Scientist: What is the target, and where does the binder sit?

Colleague: It is a four-helix bundle protein from Chloroflexota, possibly one domain of a larger chain. The binder, a nanobody, lies against its C-terminal helix and a neighbouring stretch near the N-terminus. All structures and binding outcomes here are computed, not measured.

Scientist: The target sequence is: MAGEKAKNYRDLIVWQSGIQLVKDVYILTGKFTDHEKFGLANQLRRAAVSIPSNIAEGQARGNGGDFRRFLLMAIGSLAEVDTQLVLAVELGYLEPAHAASLDPQITELRMKLYALIKSLPQRV

The starting nanobody is: QLQLVESGGGLVQAGGSMRLSCAASGSISGYLMGWHRQAPGKQRELVAAIFGGDAFYDDSVKGRFTISRDNTKNTVYLQMNSLKVEDTAVYYCARESLYDPSDEYWGQGTQVTVSS

Backbone model:
Amino acid sequence: MAGEKAKNYRDLIVWQSGIQLVKDVYILTGKFTDHEKFGLANQLRRAAVSIPSNIAEGQARGNGGDFRRFLLMAIGSLAEVDTQLVLAVELGYLEPAHAASLDPQITELRMKLYALIKSLPQRV
Amino acid sequence: QLQLVESGGGLVQAGGSMRLSCAASGSISGYLMGWHRQAPGKQRELVAAIFGGDAFYDDSVKGRFTISRDNTKNTVYLQMNSLKVEDTAVYYCARESLYDPSDEYWGQGTQVTVSS
């Protein structure tokens, strides 16, 4: 019922939040103190982009089983972002306060993704 | 127009307990309900959420806070135990939206102050 209100994945709040997180990750990785040597900046950006991409693909496939599977992949990509932000701080590429500025967004997106998964029918 | 009214905030000593209530003017059944908090000078953060019988918590409060709801009273609760000074904030109740931003509703907030 709730999923049928969305006309397309662009109406999903988790997709919109994922897009915003990508924008913020690009801004943050532009601040890396040694950005000329980056494998990590590219990996972090790829993980971030995968979040809204998986949400969109899952919704576009049009069935609850696929949607659940892709939402779980989006949660996995969100965990990669969280982990790679910790790594960026540990390696000295990013100040702790800058990485922490994303914590509320990441926590809220994670909770909303889980809530969306729970709202889907379990019988596929 | 859904209205949410928080109550139960106040002053409490560190280590103490407090229970917040959020009374809704309409049905909360089938909706994601959340408690957020905002400390002075900080971003508002989602602390706990409940959907159906499933509860979700920020790591900073896990094991100390419990969210629950009573759909027959259209009320959401936040039981806060082992309170710390860093839990001091204005706490807001929200009916979260998953699909339509215009379907999100917020209470006025209730102040929780934890003294050492």
């Amino acid at each position: 019922m709730a999923g049928e209100k969305a006309k397309n994945y662009r109406d999903l709040i988790v997709w919109q939040s994922g897009i915003q997180l990508v924008k913020d990750v690009y801004i943050l990785t532009g601040k890396f103190t040694d950005h000329e040597k980056f494998g990590l900046a590219n990996q972090l950006r790829r993980a971030a982009v995968s979040i809204p991409s998986n949400i969109a693909e899952g919704q576009a496939r049009g069935n609850g089983g696929d949607f659940r599977r892709f939402l779980l992949m989006a949660i996995g990509s969100l965990a990669e972002v969280d982990t790679q932000l910790v790594l960026a701080v540990e390696l000295g590429y990013l100040e702790p306060a800058h990485a922490a500025s994303l914590d509320p967004q990441i926590t809220e997106l994670r909770m909303k993704l889980y809530a969306l998964i729970k709202s889907l029918p379990q019988r596929v | 127009q859904l209205q949410l009214v928080e109550s139960g905030g106040g002053l409490v000593q560190a280590g103490g307990s407090m229970r917040l209530s959020c009374a809704a003017s309409g049905s909360i059944s089938g909706y994601l309900m959340g408690w957020h908090r905002q400390a002075p000078g900080k971003q508002r953060e989602l602390v706990a959420a409940i959907f159906g019988g499933d509860a979700f918590y920020d790591d900073s409060v896990k094991g100390r806070f419990t969210i629950s709801r009573d759909n027959t009273k259209n009320t959401v609760y936040l039981q806060m135990n082992s309170l710390k000074v860093e839990d001091t904030a204005v706490y807001y109740c929200a009916r979260e939206s998953l699909y339509d931003p215009s379907d999100e509703y917020w209470g006025q907030g209730t102040q929780v102050t934890v003294s050492s």

Numbering runs sequentially along each chain, with no antibody scheme. Suppose someone swaps F51K, S97T and Y99W into the binder. Is that an upgrade for binding?

Colleague: No, a large predicted downgrade. Originally, F51 in CDR2 rests on target K118 and S119. In CDR3, S97 grazes the target, while Y99 lies against target A2, G3, L12 and L116. The variant has no reliable placement, so no single change can be blamed. The start remains the running best.

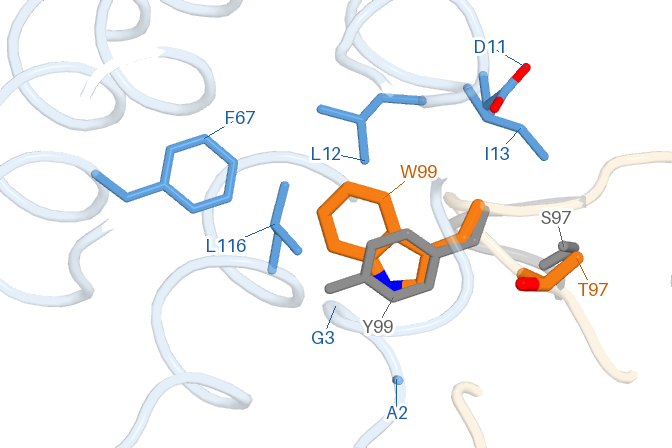
Y99W and S97T overlaid on the earlier pose near target G3, L12, I13 and L116, with old side chains gray, new ones orange and target residues blue. Here and below, any dashes link polar atoms that lie close in one sampled model; a bond that most other predictions lack is treated as absent in the text.

Scientist: What's your best estimate: does P101A strengthen, weaken or preserve binding?

Colleague: Strengthens, by this prediction, and it becomes the running best. The CDR3 proline sits against target I13, which alanine only brushes, while binder D58 gains a hydrogen bond to target T107. A small, less rigid residue may let the binder settle differently.

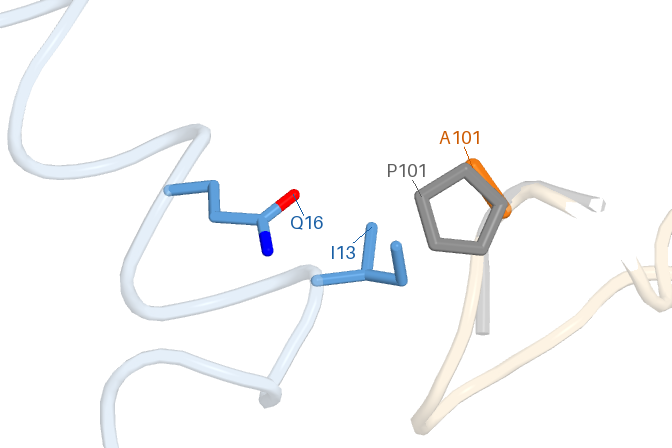
P101A beside target I13 and Q16.

Scientist: Will Y57T, D58S and Y99G let the binder engage more strongly?

Colleague: No, about as strongly in the prediction, so the running best stays. In CDR2, position 57 gives up its light touch on target M111, and 58 its hydrogen bond to target T107. G99 loses tyrosine's contact with target L12, but takes over binder L98's backbone bond to target I13. Binder D100 also meets target D11, so gains may offset losses.

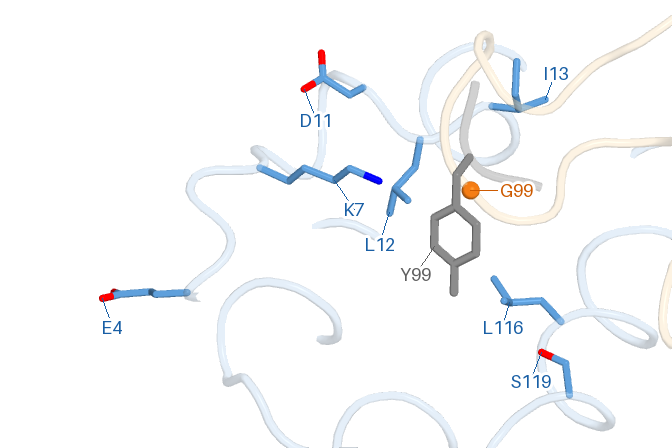
Y99G near target D11, L12 and I13.

Scientist: What are D54F, F56L and S97A likely to do to binding?

Colleague: Likely nothing, as modelled, and none is kept. In CDR2, F54 meets target K118 as aspartate does, and L56 covers target M111, Y114 and A115 as phenylalanine does. A97 settles against target I13. This suggests a nonpolar side chain can serve at 56 without a ring.

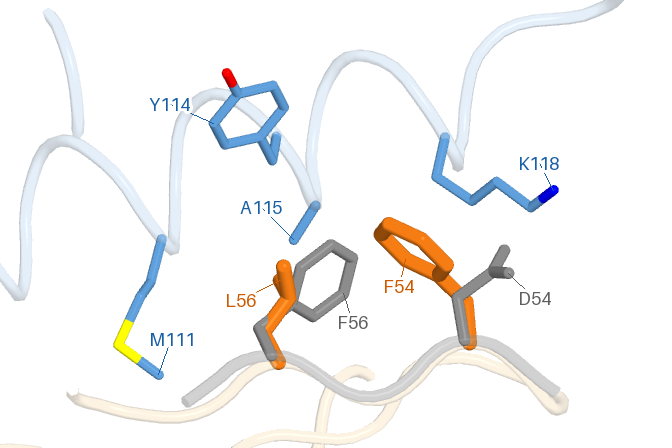
F56L and D54F with target M111, Y114, A115 and K118.

Scientist: Help me understand how L32Y, F51Y and D100Y affect recognition of the target.

Colleague: Predicted recognition suffers badly, so the running best holds. In CDR1, L32 touches target A115, and tyrosine adds M111 and K112. Y51 adds target A115, and Y100 leans more firmly on target D11. Elsewhere, binder Q43 and D58 lose target P104 and T107. The added bulk may lift that edge of the interface, though this round cannot say which tyrosine matters.

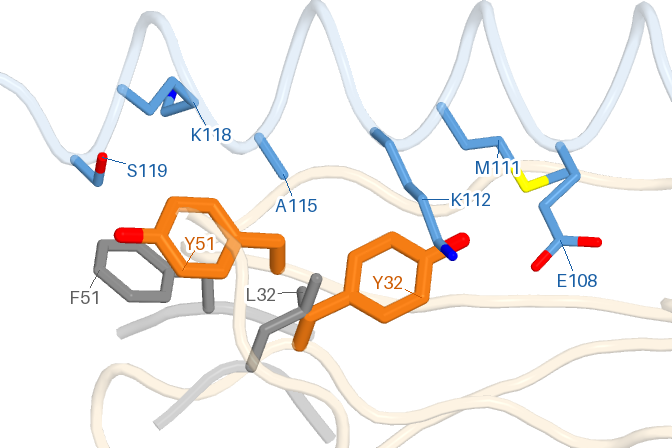
F51Y and L32Y with target M111, K112, A115, K118 and S119.

Scientist: Suppose L98Y goes in alone. Is that an upgrade?

Colleague: No, a predicted downgrade, so leucine stays. Tyrosine keeps this CDR3 position's backbone bond to target I13 and contact with L116, and also reaches target S119. Binder Y99 and D100 pick up target D11. Those added contacts don't explain the decline.

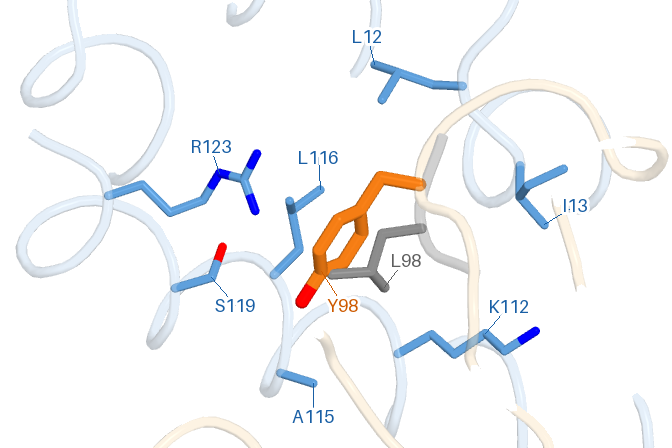
L98Y among target I13, L116 and S119.

Scientist: Do you estimate that Y57F, E96D and Y99Q strengthen, weaken or preserve binding?

Colleague: They strengthen it, by this computed estimate, and all three enter the running best. F57 still skims target M111. In CDR3, the shorter D96 keeps the salt bridge to target K112, touches I13 and no longer sits near the negative charge of target E108. Q99 trades tyrosine's hold on target L12 for glancing contacts. Binder A101 gains a backbone bond to target D11, as binder L98 loses its own to I13. Reduced repulsion could contribute, but the changes aren't separated.

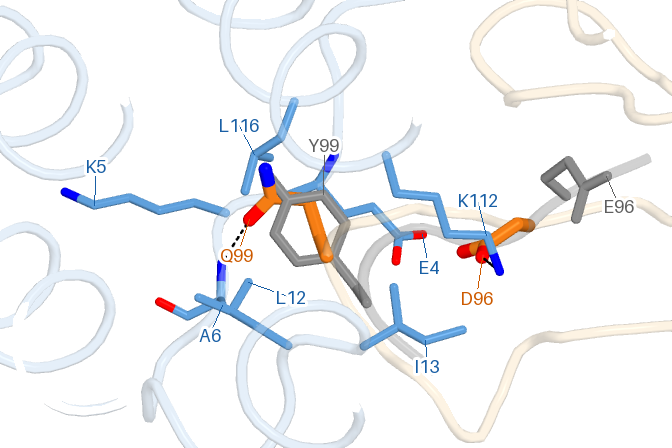
Y99Q and E96D near target L12, I13, K112 and L116.

Scientist: Will Q99Y let this version engage more strongly?

Colleague: No, about as strongly, as modelled, so Q99 stays. Tyrosine replaces those fleeting touches with firmer contact on target A6, L116 and S119, including a hydrogen bond to S119. Here the fuller contact brings no clear benefit.

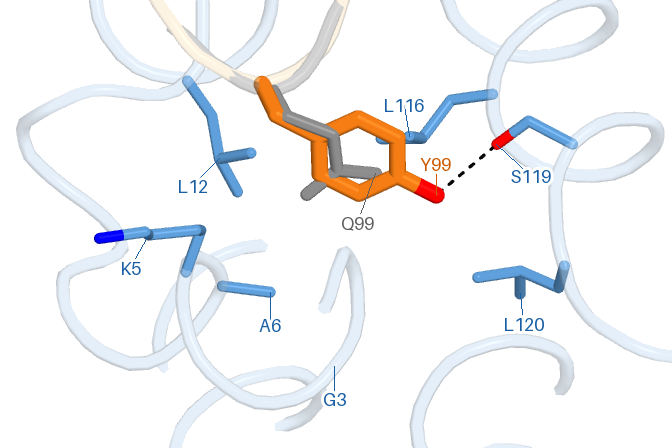
Q99Y with target A6, L116 and S119.

Scientist: What are F56N, F57Y and A101P likely to do?

Colleague: Likely diminish binding sharply, the prediction says, and none carries forward. F56 spans target M111, Y114 and A115, whereas the small, polar asparagine retains only M111. Y57 remains peripheral. P101 still meets target I13, but the backbone bond to target D11 disappears, and proline has no amide hydrogen to donate. Either loss could matter.

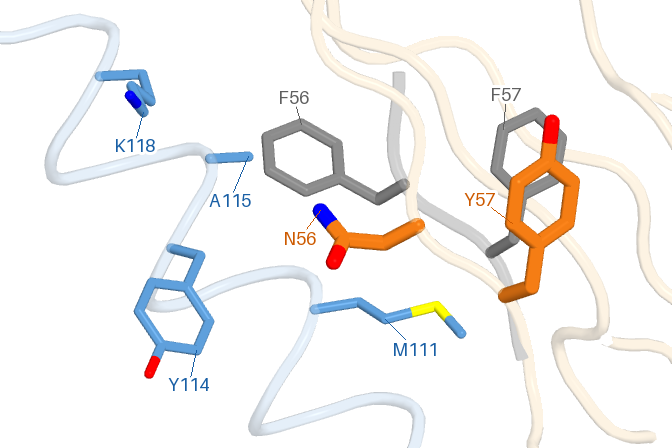
F56N and F57Y beside target M111, Y114 and A115.

Scientist: I wonder how F57L, Q99K and A101L affect recognition.

Colleague: Recognition is predicted to suffer greatly, leaving the running best unchanged. Beforehand, F57 and Q99 only brush the target, while A101 lies against target I13 and bonds to D11's backbone. Leucine might crowd that spot, but without a dependable pose for the variant, that is conjecture.

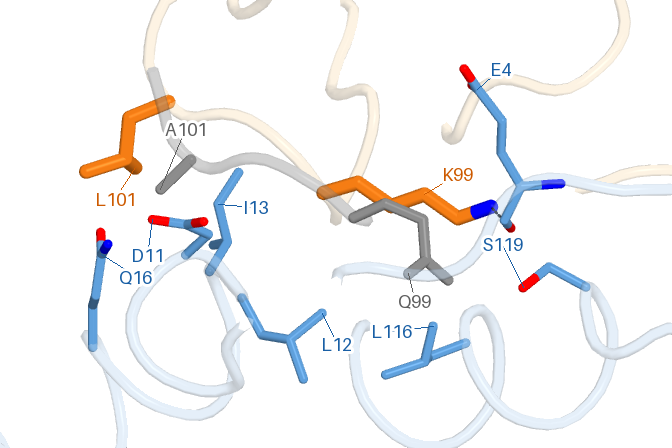
Q99K and A101L near target D11, L12, I13 and Q16.

Scientist: Suppose someone puts in F57G, L98D and Q99L. An upgrade?

Colleague: No, a steep predicted downgrade, and they are dropped. Of the three original residues, L98 is the closely engaged one, against target K112, A115 and L116. Burying aspartate's charge on that largely nonpolar patch could be costly, and glycine could loosen CDR2. The variant's position is too uncertain to check either idea.

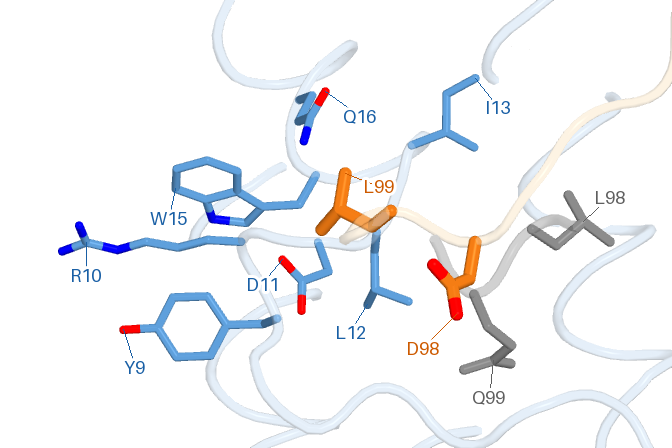
Q99L and L98D overlaid on the earlier pose, with target D11, L12 and I13.

Scientist: What's your estimate for F51G, L98V and D100L: stronger, weaker or preserved binding?

Colleague: Much weaker, by this prediction, so the running best stands. Glycine removes the ring resting on target S119, valine shortens the side chain reaching target A115 and L116, and leucine replaces an aspartate that grazes target D11. Lost packing is plausible, but no trustworthy arrangement emerges to show new contacts.

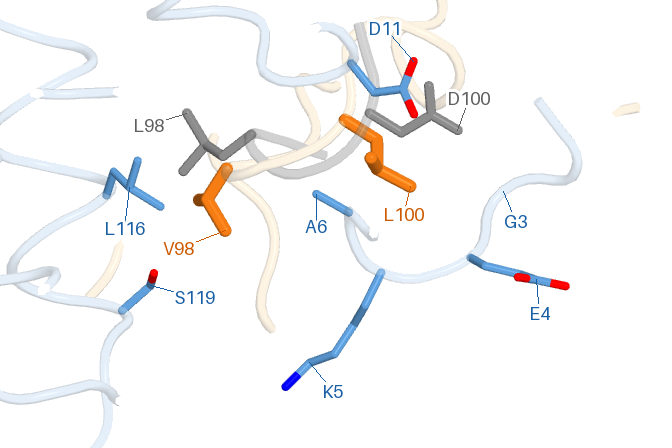
L98V and D100L with target D11, L116 and S119.

Scientist: Will D96E alone make the binder engage more strongly?

Colleague: No, far less strongly in the prediction, so it is set aside this round. Both acids pair with target K112, but the longer glutamate loses target I13 and approaches E108. Binder L32 also loses target K112, and binder Q43 its hydrogen bond to target S101. Repulsion may contribute, though earlier running bests tolerate E96, so the surrounding residues probably matter.

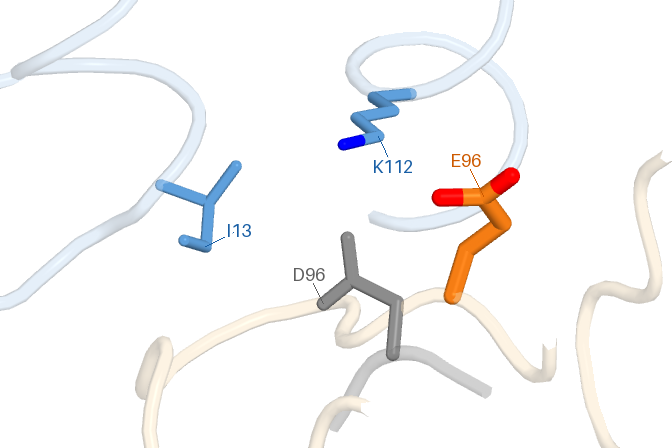
D96E beside target I13 and K112.

Scientist: What are D96E, S97D and Q99Y likely to do together?

Colleague: Likely enhance binding, as modelled, and this becomes the running best. E96 is again near target E108 and paired with K112, but now retains target I13. D97 grazes that isoleucine, where serine has no lasting contact. Y99 lies against target K7, L12 and L116 and hydrogen-bonds to S119, while binder L98 regains its backbone bond to target I13. Alone, D96E is strongly unfavorable and Q99Y neutral, which suggests the loop's residues act together. S97D is never tested alone.

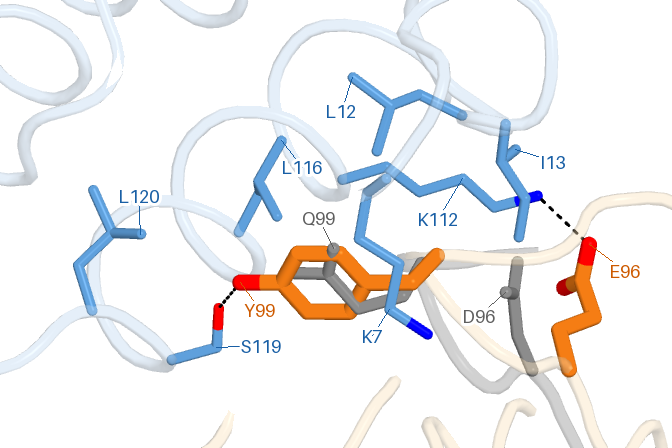
Q99Y and D96E with target K7, L12, I13, K112, L116 and S119.

Scientist: Help me understand what E96M does to recognition.

Colleague: Predicted recognition suffers, so E96 stays. Uncharged methionine cannot form the salt bridge and only skims target I13 and K112. Pairing with that lysine appears worth more than escaping target E108.

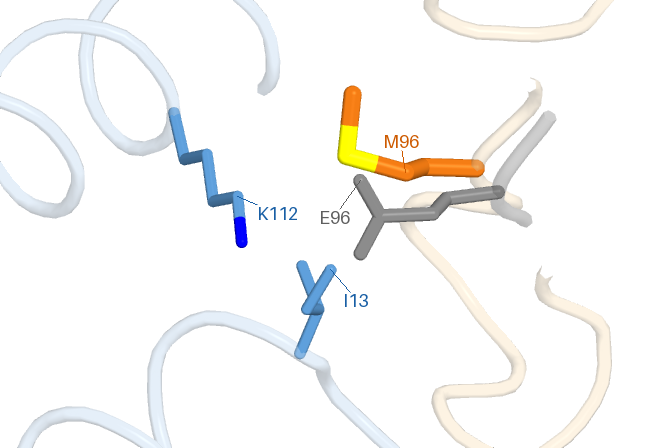
E96M near target I13 and K112.

Scientist: Suppose the changes are F57Y, E96L and Y99W. Is that an upgrade?

Colleague: No, a predicted downgrade, and none is kept. Y57 loses the faint touch on target M111, and L96 forfeits the salt bridge. W99 spreads across target L12, F67, L116 and L120 and still bonds to S119, but binder L98 loses its backbone bond to target I13. The missing acid fits the previous round, without being isolated here.

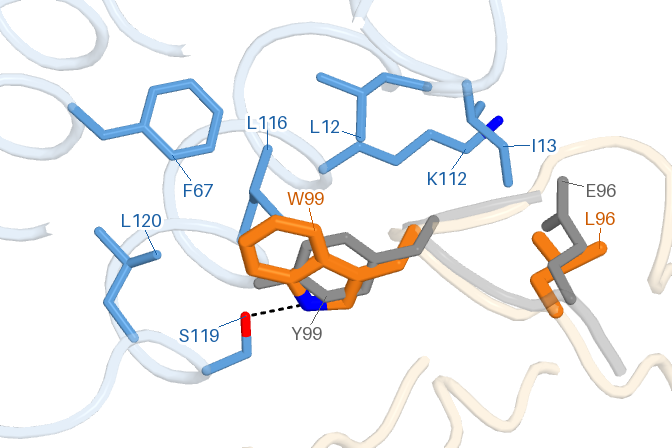
Y99W and E96L among target L12, I13, F67, K112, L116 and L120.

Scientist: By your best estimate, does L98M strengthen, weaken or preserve binding?

Colleague: Preserves it, by this prediction, so the running best keeps leucine. Methionine holds the same backbone bond to target I13, covers target A115 and L116, and adds packing against I13. Binder F56 loses target M111, and binder Y99 its bond to target S119, while binder D100 and A101 gain contacts. A flexible nonpolar chain of similar size seems an even trade.

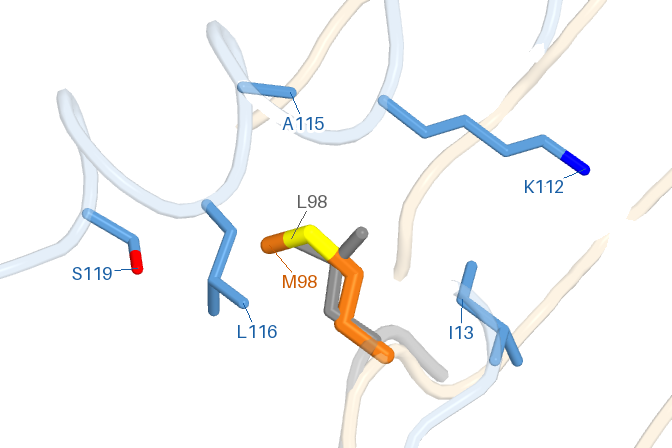
L98M with target I13, A115 and L116.

Scientist: Which design comes out best overall?

Colleague: The one from the D96E, S97D and Q99Y round, predicted to bind far better than the start. Positions 96 and 99 are back to their starting residues, so its net changes are Y57F, S97D and P101A.

Its sequence is: QLQLVESGGGLVQAGGSMRLSCAASGSISGYLMGWHRQAPGKQRELVAAIFGGDAFFDDSVKGRFTISRDNTKNTVYLQMNSLKVEDTAVYYCAREDLYDASDEYWGQGTQVTVSS

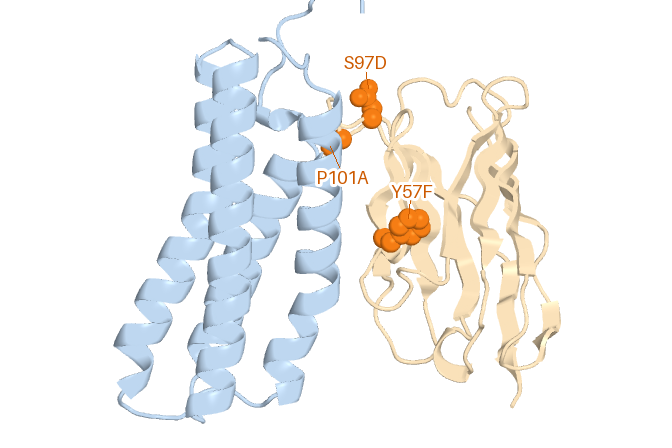
The whole final complex, target pale blue and binder pale orange, with side chains that differ from the start as orange spheres.

Scientist: So what does this target want from a binder?

Colleague: The predictions favor nonpolar cover along its C-terminal helix: binder framework L46 on target M111, phenylalanine or perhaps leucine at 56 over target M111, Y114 and A115, and leucine or methionine at 98 against target A115 and L116. They favor an acid at binder 96 for target K112, with the preferred length depending on its neighbours, and alanine at 101, in a CDR3 whose backbone bonds to target D11 and I13. Binder 99 is more permissive, though the best combination has tyrosine there alongside E96 and D97.

They disfavor a nonpolar residue at binder 96, tyrosine at 98 and proline at 101. Variants replacing binder L32 or F51, or carrying N56 or D98, also fare poorly, though always with other changes present. Extra contact from a larger side chain is not by itself a sign of stronger predicted binding.